# Fitting a minibinder to a Marinomonas cytochrome

A cysteine from the heme-attachment motif typical of c-type cytochromes lies in the binding site of this target, a cytochrome c5 family protein from Marinomonas. The binder is a helical protein of 92 residues.

Target sequence: MHSQAANADAPHNNQSTKPYKGRAVEQIYNTYCIACHMSGVAGAPRFGHAEDWQPHVDKGIEVLLEHVITGFKAMPPRGICSDCSDEELLHTIHYMIDQSQ

Starting binder: SNAELYRRMQGLSDEERKVEELKYKAIMIRSFLESPGMKDTPEVRRLRRELERLDREFNRADRRGELSLSKFARFVIRFQEILLRGVEVMRQ

Folding the sequences together gives this model.
């Protein structure tokens, strides 16, 4: 359990508490994700199709991030972006889900 | 398989990892250009041939130890250009 020293005064959400300083998420998507997620290659949830994403959203963002980091079914670890940070991946997941609603 | 990919990536240097990453990106672009949603047009067939030619060139340079930093960067750009051209075709 990654219980940081967040105390009773801290907000009770999982959103980042620091400014995002990674690459533009559109750039990450266009470089590493679009080949599979635009058309649904190998069962990838399709960008822009809410119905594809709902089962994944239902699992929770933390589970989605873990699956992206380690790989999940046909999705390779980190979407083959070995130099993408966990924060960059998290923001890219949010981008794809937001754009798929 | 992802298990095979994960095992192969373990123990690689940063540079070796980037080369493996680009090899898998080429596979992913091929799958995209051959996906059911991609129309079988002369332009798409040309993109597939360009991809195969580029992939052979990249793998040959890698096998011969001829991948300087600048050559690798140019391969990255060329693969990305093919991908984005395919994206444009699919959006039509």
């Amino acid at each position: 359990m990654h219980s940081q020293a967040a105390n009773a005064d801290a907000p009770h959400n999982n959103q980042s508490t620091k400014p995002y300083k990674g690459r533009a998420v559109e750039q990450i998507y266009n470089t590493y994700c679009i080949a599979c997620h635009m058309s649904g290659v190998a069962g990838a949830p399709r960008f822009g199709h809410a119905e594809d994403w709902q089962p994944h959203v239902d699992k929770g963002i933390e589970v989605l991030l873990e699956h992206v980091i380690t790989g999940f079914k046909a999705m390779p670890p980190r979407g083959i972006c070995s130099d993408c940070s966990d924060e960059e991946l998290l923001h890219t997941i949010h981008y794809m889900i937001d754009q798929s609603q | 398989s992802n298990a095979e990919l994960y095992r192969r990536m373990q123990g690689l240097s940063d540079e070796e990892r980037k080369v493996e990453e680009l090899k898998y990106k080429a596979i992913m672009i091929r799958s995209f250009l051959e996906s059911p949603g991609m129309k079988d047009t002369p332009e798409v067939r040309r993109l597939r041939r360009e991809l195969e030619r580029l992939d052979r060139e990249f793998n040959r340079a890698d096998r011969r130890g001829e991948l300087s930093l600048s050559k690798f960067a140019r391969f990255v750009i060329r693969f990305q250009e093919i991908l984005l051209r395919g994206v444009e075709v699919m959006r039509q």

All structures and outcomes here are computed predictions, with no laboratory measurement behind them. Each design mutates the baseline, meaning the best binder so far. Residues belong to the binder unless marked as the target's.

## Design 1

Q: Are Asn2Val, Leu84Tyr and Val87Tyr harmful or helpful to the complex?

A: Very harmful, the prediction says. In helix 1, Asn2 hydrogen-bonds to the backbone of target Lys73 and Met75, which valine's side chain cannot do. In helix 4, Leu84 grazes target Asn30 and Val87 rests on target Ile34 and Met38, where tyrosines may be too bulky. No reliable pose emerges.

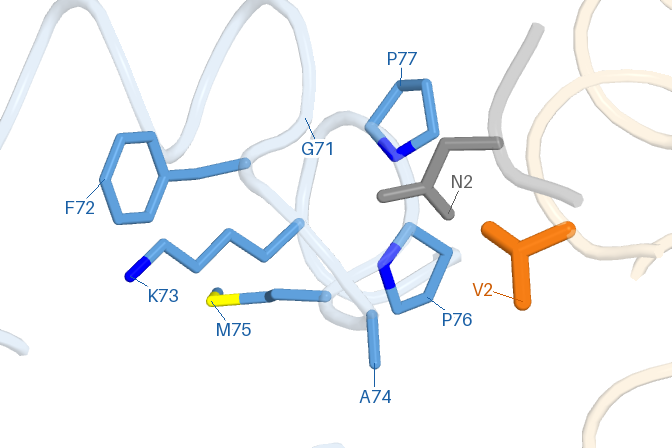
Asn2Val overlaid on the baseline pose near target Lys73 and Met75, with the old side chain gray, the new one orange and target residues blue. Here and below, any dashes link polar atoms that lie close in one sampled model; the description keeps to bonds found in a majority of the models.

## Design 2

Q: Is the Leu83Gln, Val87Met variant better than the baseline, worse, or the same?

A: Far worse in predicted binding, with no dependable pose. Leu83 and Val87 together cover target Ile34, Ala35 and Met38. Polar glutamine and longer methionine may fit this hydrophobic patch poorly.

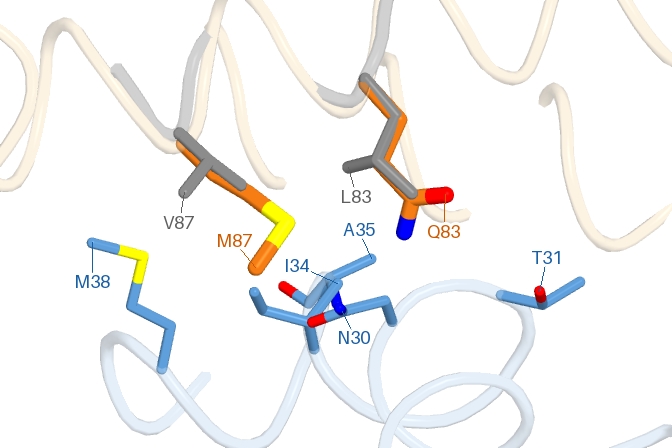
Leu83Gln and Val87Met overlaid on the baseline pose by target Ile34, Ala35 and Met38.

## Design 3

Q: How would you characterise the effect of Phe32Gln and Ser35Leu?

A: Strongly unfavourable: modelled binding suffers. Phe32 in helix 2 lies against target Ala35 and Met38, while loop residue Ser35 skims target Ser39 and Val41. The variant's placement is uncertain, but losing the aromatic ring plausibly uncovers nonpolar surface.

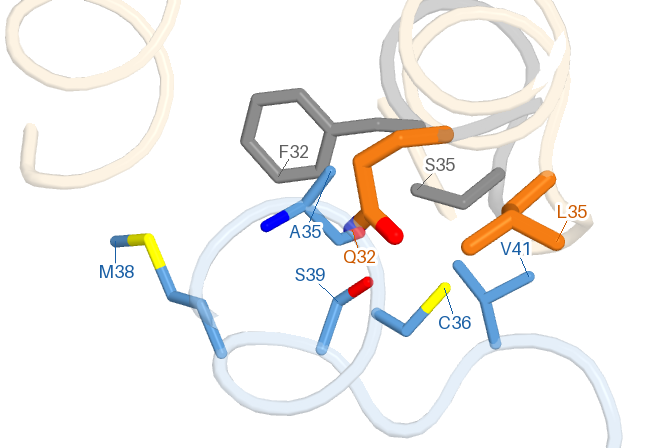
Phe32Gln and Ser35Leu overlaid on the baseline pose near target Ala35, Met38 and Ser39.

## Design 4

Q: Do Gly11Ser and Ser70Glu damage the interface?

A: No, they are predicted to benefit binding, and both enter the baseline. Neither position 11 in helix 1 nor position 70 in helix 4 steadily touches the target, before or after, so contacts do not explain the gain. Replacing flexible glycine might steady its helix.

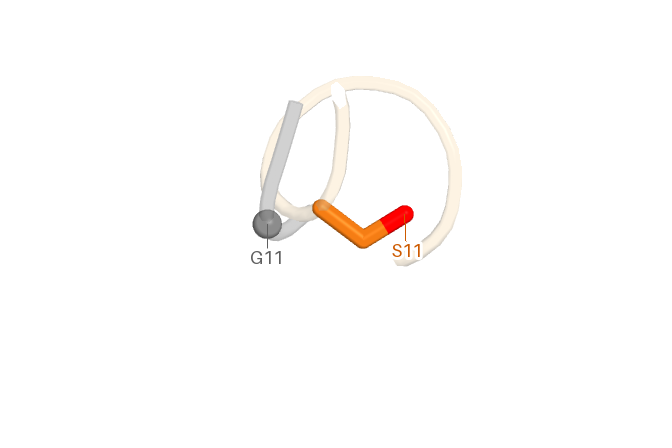
Gly11Ser, with no target residue close enough to draw.

## Design 5

Q: Would Asn2Asp, Lys18Gly and Ser35Asn tighten or loosen the grip?

A: Loosen it greatly, by prediction, leaving no trustworthy pose. Aspartate lacks the amide hydrogens that Asn2 can donate to the target backbone. Glycine cannot keep the salt bridge from Lys18 in helix 2 to target Asp83, and the baseline's hydrogen bond from Ser35 to target Ser39 may also suffer.

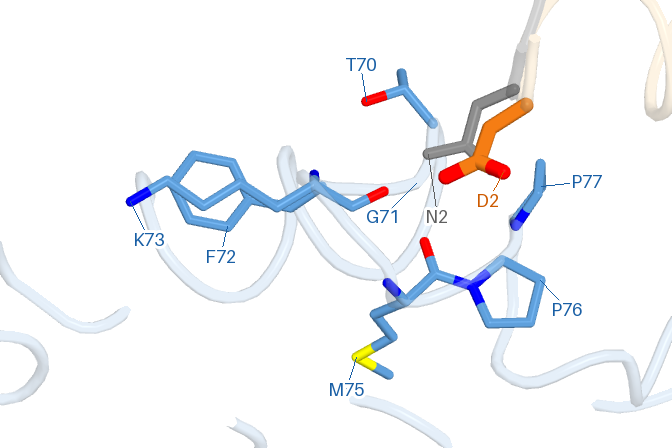
Asn2Asp overlaid on the baseline pose near target Lys73 and Met75.

## Design 6

Q: Is the effect of Asn2Asp, Glu21Arg and Met28Phe on affinity positive, negative or null?

A: Strongly negative, as computed. In helix 2, Glu21 hydrogen-bonds to target Ser82, and Met28 sits against target Cys36 and Ile80. Reversing the charge at 21 or losing Asn2's amide could be responsible, but the new contacts are unresolved.

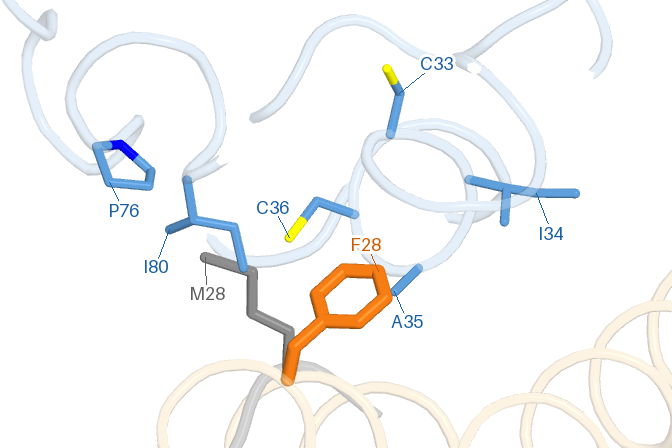
Met28Phe overlaid on the baseline pose near target Cys36, Pro76 and Ile80.

## Design 7

Q: Do Tyr24Ile, Met28Phe and Ser31Ala harm or help the complex?

A: They help in the prediction, and all three helix 2 mutations join the baseline. Ile24 keeps tyrosine's contact with target Ile80, and Ala31, like serine, only brushes target Val41. Phe28 retains target Cys36 and Ile80 and also reaches target Pro76. Aromatic rings stack well on proline, which may contribute, though no mutation is tested alone.

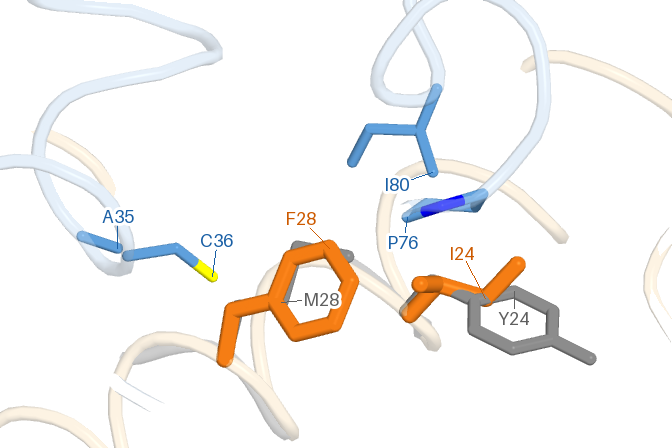
Met28Phe and Tyr24Ile beside target Cys36, Pro76 and Ile80.

## Design 8

Q: Does the Asn2Gln, Glu21Ser variant bind better, worse or the same?

A: Much worse, as modelled. Gln2 meets target Ala74, giving up Asn2's backbone hydrogen bonds and its packing against target Gly71 and Pro77. Short Ser21 loses the bonds to target Ser82 and scarcely reaches target Ile80.

The binder appears to shift. Tyr6 gains contacts with target Ala74 and Met75, while the Lys18 salt bridge, the Ser35 hydrogen bond and Phe28's contact with target Ile80 disappear.

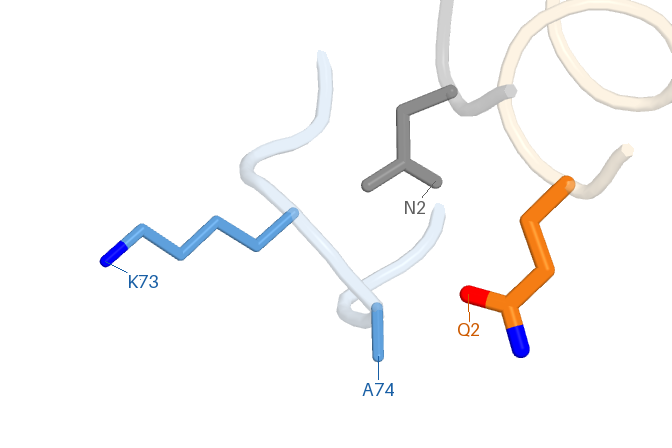
Asn2Gln near target Lys73 and Ala74, with the old binder overlaid on the new pose.

## Design 9

Q: What effect do Ile29Arg, Gln80Met and Leu84Asn have?

A: A very unfavourable one on predicted binding, with no settled pose. Gln80 in helix 4 hydrogen-bonds to the backbone of target Asn30, a role methionine is unlikely to fill. Ile29 and Leu84 lightly touch target Ala35 and Asn30 respectively, and polar replacements might disturb nearby packing.

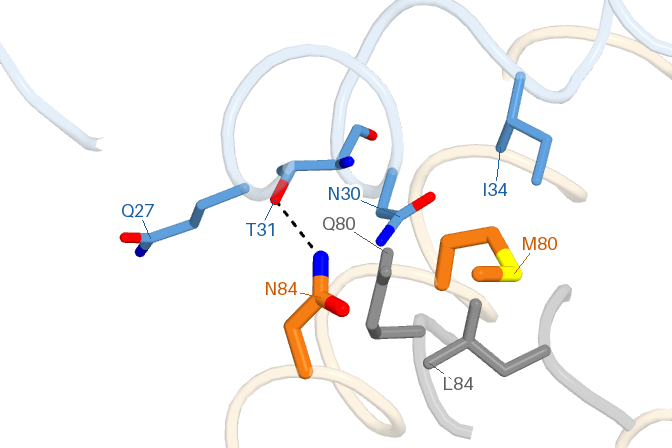
Gln80Met and Leu84Asn near target Asn30, Thr31 and Ile34.

## Design 10

Q: Can you tell me whether Asn2Met and Phe32Asn damage the interface?

A: Yes, binding is expected to suffer badly, and the pose is unreliable. Methionine cannot reproduce Asn2's hydrogen bonds, while small, polar asparagine probably cannot replace Phe32 against target Ala35, Met38 and Ser39.

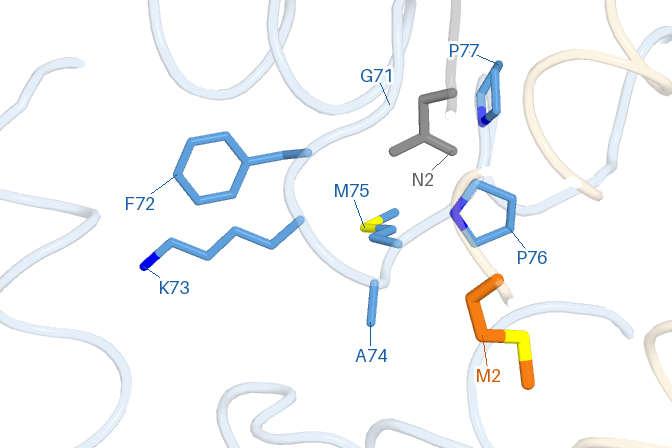
Asn2Met overlaid on the baseline pose near target Lys73 and Met75.

## Design 11

Q: Would Phe28Glu and Met90Trp tighten or loosen the hold?

A: Loosen it sharply in the model, which finds no convincing pose. Glutamate would bring a charge against target Cys36, Pro76 and Ile80, where burial is probably costly. Tryptophan may crowd target Met38 and Ser39, where Met90 of helix 4 rests.

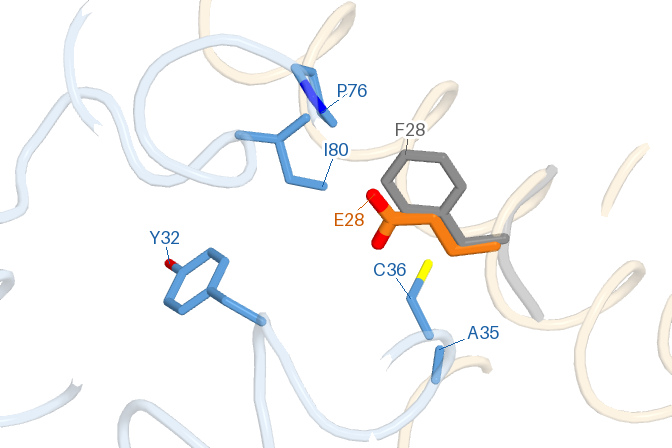
Phe28Glu overlaid on the baseline pose among target Cys36, Pro76 and Ile80.

## Design 12

Q: Are Asn2Phe, Ile24Phe and Gly86Val positive, negative or null for affinity?

A: Heavily negative, by prediction. Phenylalanines replace hydrogen-bonding Asn2 and Ile24, which leans on target Ile80, while Gly86 has no steady target contact. Lost bonds or crowding could be the cause, but the pose is too uncertain to tell.

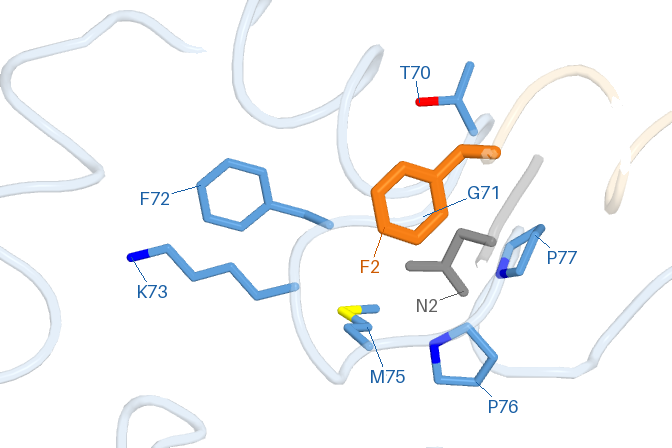
Asn2Phe overlaid on the baseline pose near target Gly71, Lys73 and Pro77.

## Design 13

Q: Are Asn2Asp, Ile24Tyr and Lys25Glu harmful or helpful?

A: Very harmful to the computed complex, whose arrangement becomes unclear. Tyr24 contacts target Ile80 in earlier baselines, so suspicion falls more on the acids. Neither can donate hydrogen bonds as Asn2 can, or as Lys25 does to the backbone of target Thr31.

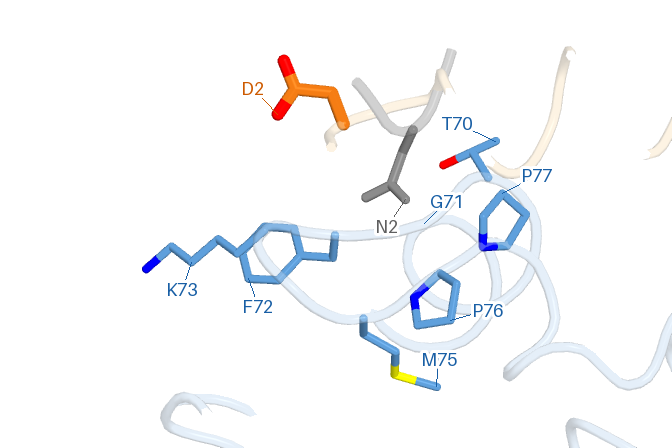
Asn2Asp overlaid on the baseline pose beside target Gly71, Lys73 and Met75.

## Design 14

Q: Is the Asn2Glu, Glu21Trp, Phe32Ile variant better, worse or the same?

A: Far worse in expected binding, with no credible pose. Several anchors probably weaken together: Asn2 on the target backbone, Glu21 at target Ser82, and Phe32 over target Ala35 and Met38.

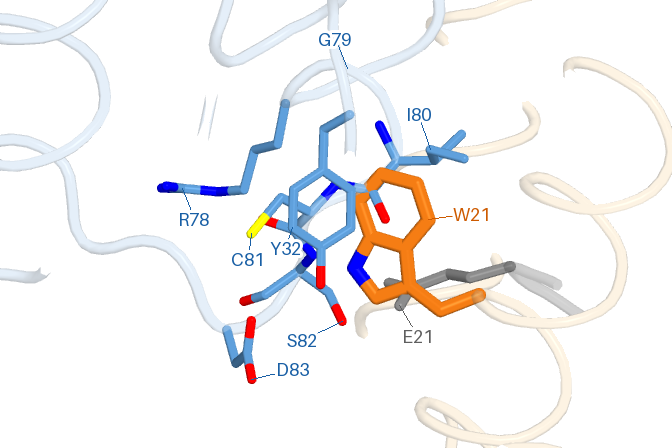
Glu21Trp overlaid on the baseline pose near target Ile80, Ser82 and Asp83.

## Design 15

Q: How would you describe the effect of Leu67Ala and Val76Ala?

A: Favourable: predicted binding improves, and both are carried forward. Position 67, in a loop, and position 76, in helix 4, make no steady target contact before or after. Ser35 even loses its hydrogen bond to target Ser39, so the contacts leave this gain unexplained.

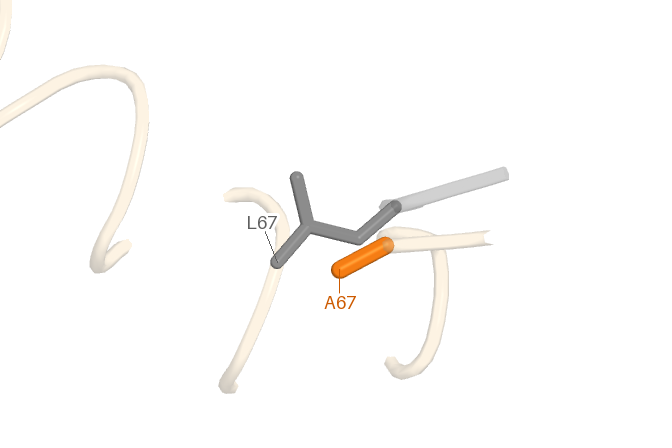
Leu67Ala, with no target residue near enough to show.

## Design 16

Q: Would Asn2Ile and Phe32Trp damage the interface?

A: Yes, modelled binding suffers severely, and the binder cannot be placed reliably. Isoleucine's side chain offers no hydrogen bonds to target Lys73 and Met75. Tryptophan stays aromatic but may be too large beside target Ala35 and Met38.

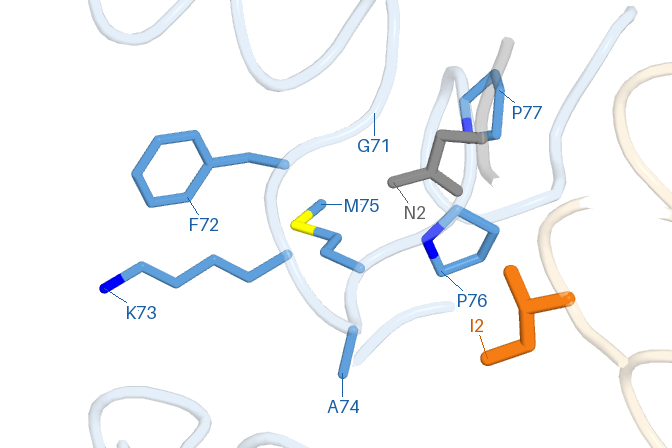
Asn2Ile overlaid on the baseline pose near target Lys73 and Met75.

## Design 17

Q: Do Ala31Glu and Phe32Ile tighten or loosen the grip?

A: They are predicted to loosen it greatly, leaving the pose in doubt. Glutamate adds charge where Ala31 brushes target Val41, and branched isoleucine may not cover target Ala35 and Met38 as a flat ring does.

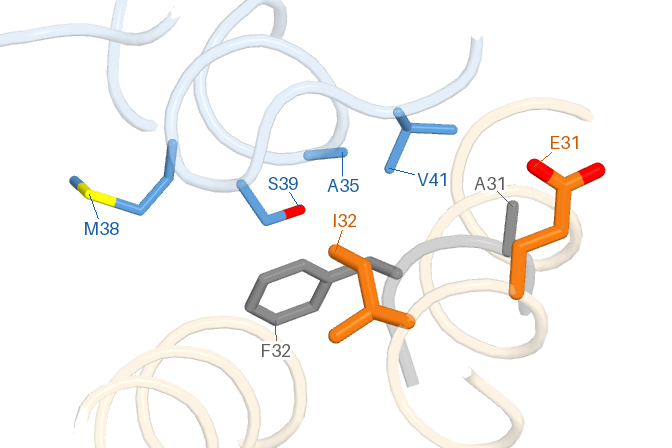
Phe32Ile and Ala31Glu near target Ala35, Met38 and Val41.

## Design 18

Q: Is the effect of Arg17Met and Phe28Ile positive, negative or null?

A: Strongly negative for computed affinity. Met17 in helix 2 keeps arginine's contact with target Ser82, but Ile28 holds only target Cys36, losing target Pro76 and Ile80. Asn2 also parts from target Pro77, and Leu83 from target Ile34. This suggests that the ring helps seat the binder, although losing arginine's charge may matter too.

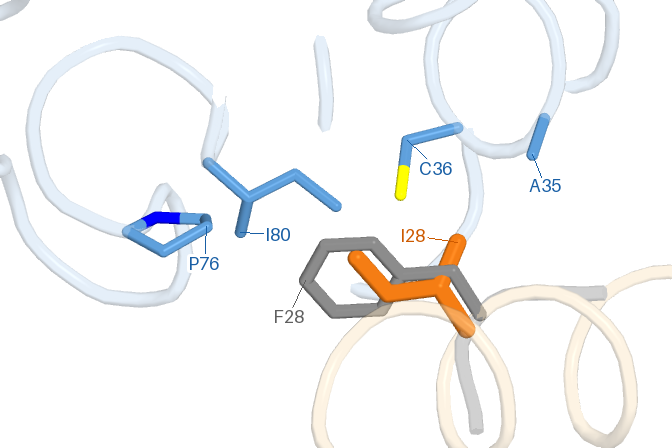
Phe28Ile with target Cys36, Pro76 and Ile80.

## Design 19

Q: Do Leu5Ser, Gln80Gly and Leu84Arg harm or help the complex?

A: They do great harm in the prediction, and no firm pose results. Serine probably weakens the packing of Leu5, in helix 1, against target Pro77. Glycine removes the side chain that bonds to target Asn30, and arginine adds bulk and charge nearby.

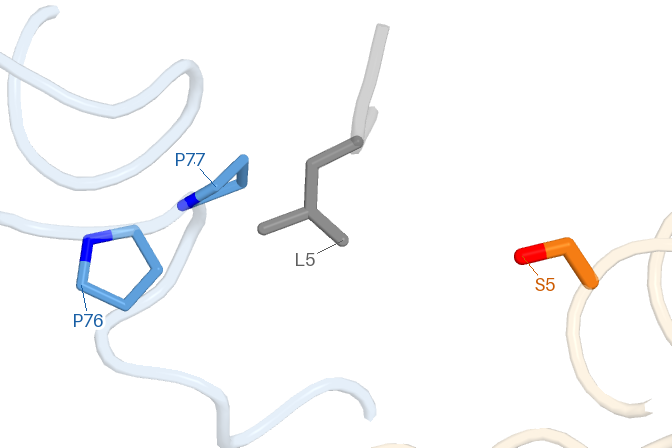
Leu5Ser overlaid on the baseline pose beside target Pro76 and Pro77.

## What the target wants

Design 15 is the best overall, with far better predicted binding than the start. It carries Gly11Ser, Tyr24Ile, Met28Phe, Ser31Ala, Leu67Ala, Ser70Glu and Val76Ala.

Final binder: SNAELYRRMQSLSDEERKVEELKIKAIFIRAFLESPGMKDTPEVRRLRRELERLDREFNRADRRGEASLEKFARFAIRFQEILLRGVEVMRQ

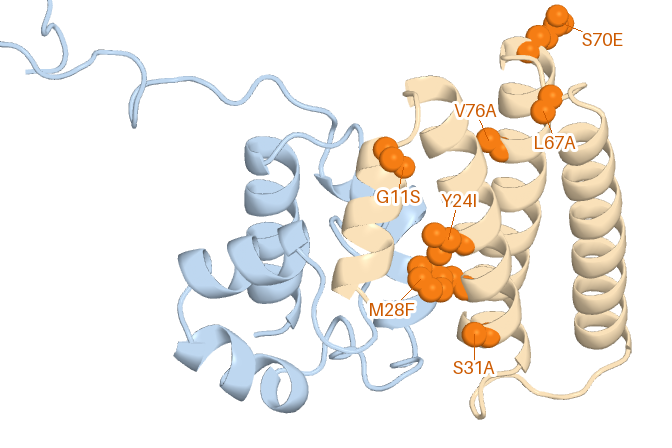
The final complex, with the target pale blue, the binder pale orange and side chains changed from the start as orange spheres.

Because the mutations come in groups, preferences at single positions are inferences. The predictions favor a hydrophobic centre, with Phe28 against target Cys36, Pro76 and Ile80, Ile24 beside it, and Phe32 over target Ala35 and Met38. Nonpolar Leu83, Val87 and Met90 cover the patch around target Ile34 and Met38, while Leu5 and Tyr6 meet target Pro77.

Around that centre, they favor well-matched polar side chains: Asn2 for the backbone of target Lys73 and Met75, Lys18 for target Asp83, Glu21 for target Ser82, and Lys25 and Gln80 for the backbone of target Thr31 and Asn30 respectively.

Every design that replaces Asn2, Glu21, Phe28 or Phe32 is predicted to bind far worse, even with chemically similar substitutes. The predictions therefore favor keeping these residues, avoiding charged or polar groups on the hydrophobic patches, and exploring positions outside the direct contacts.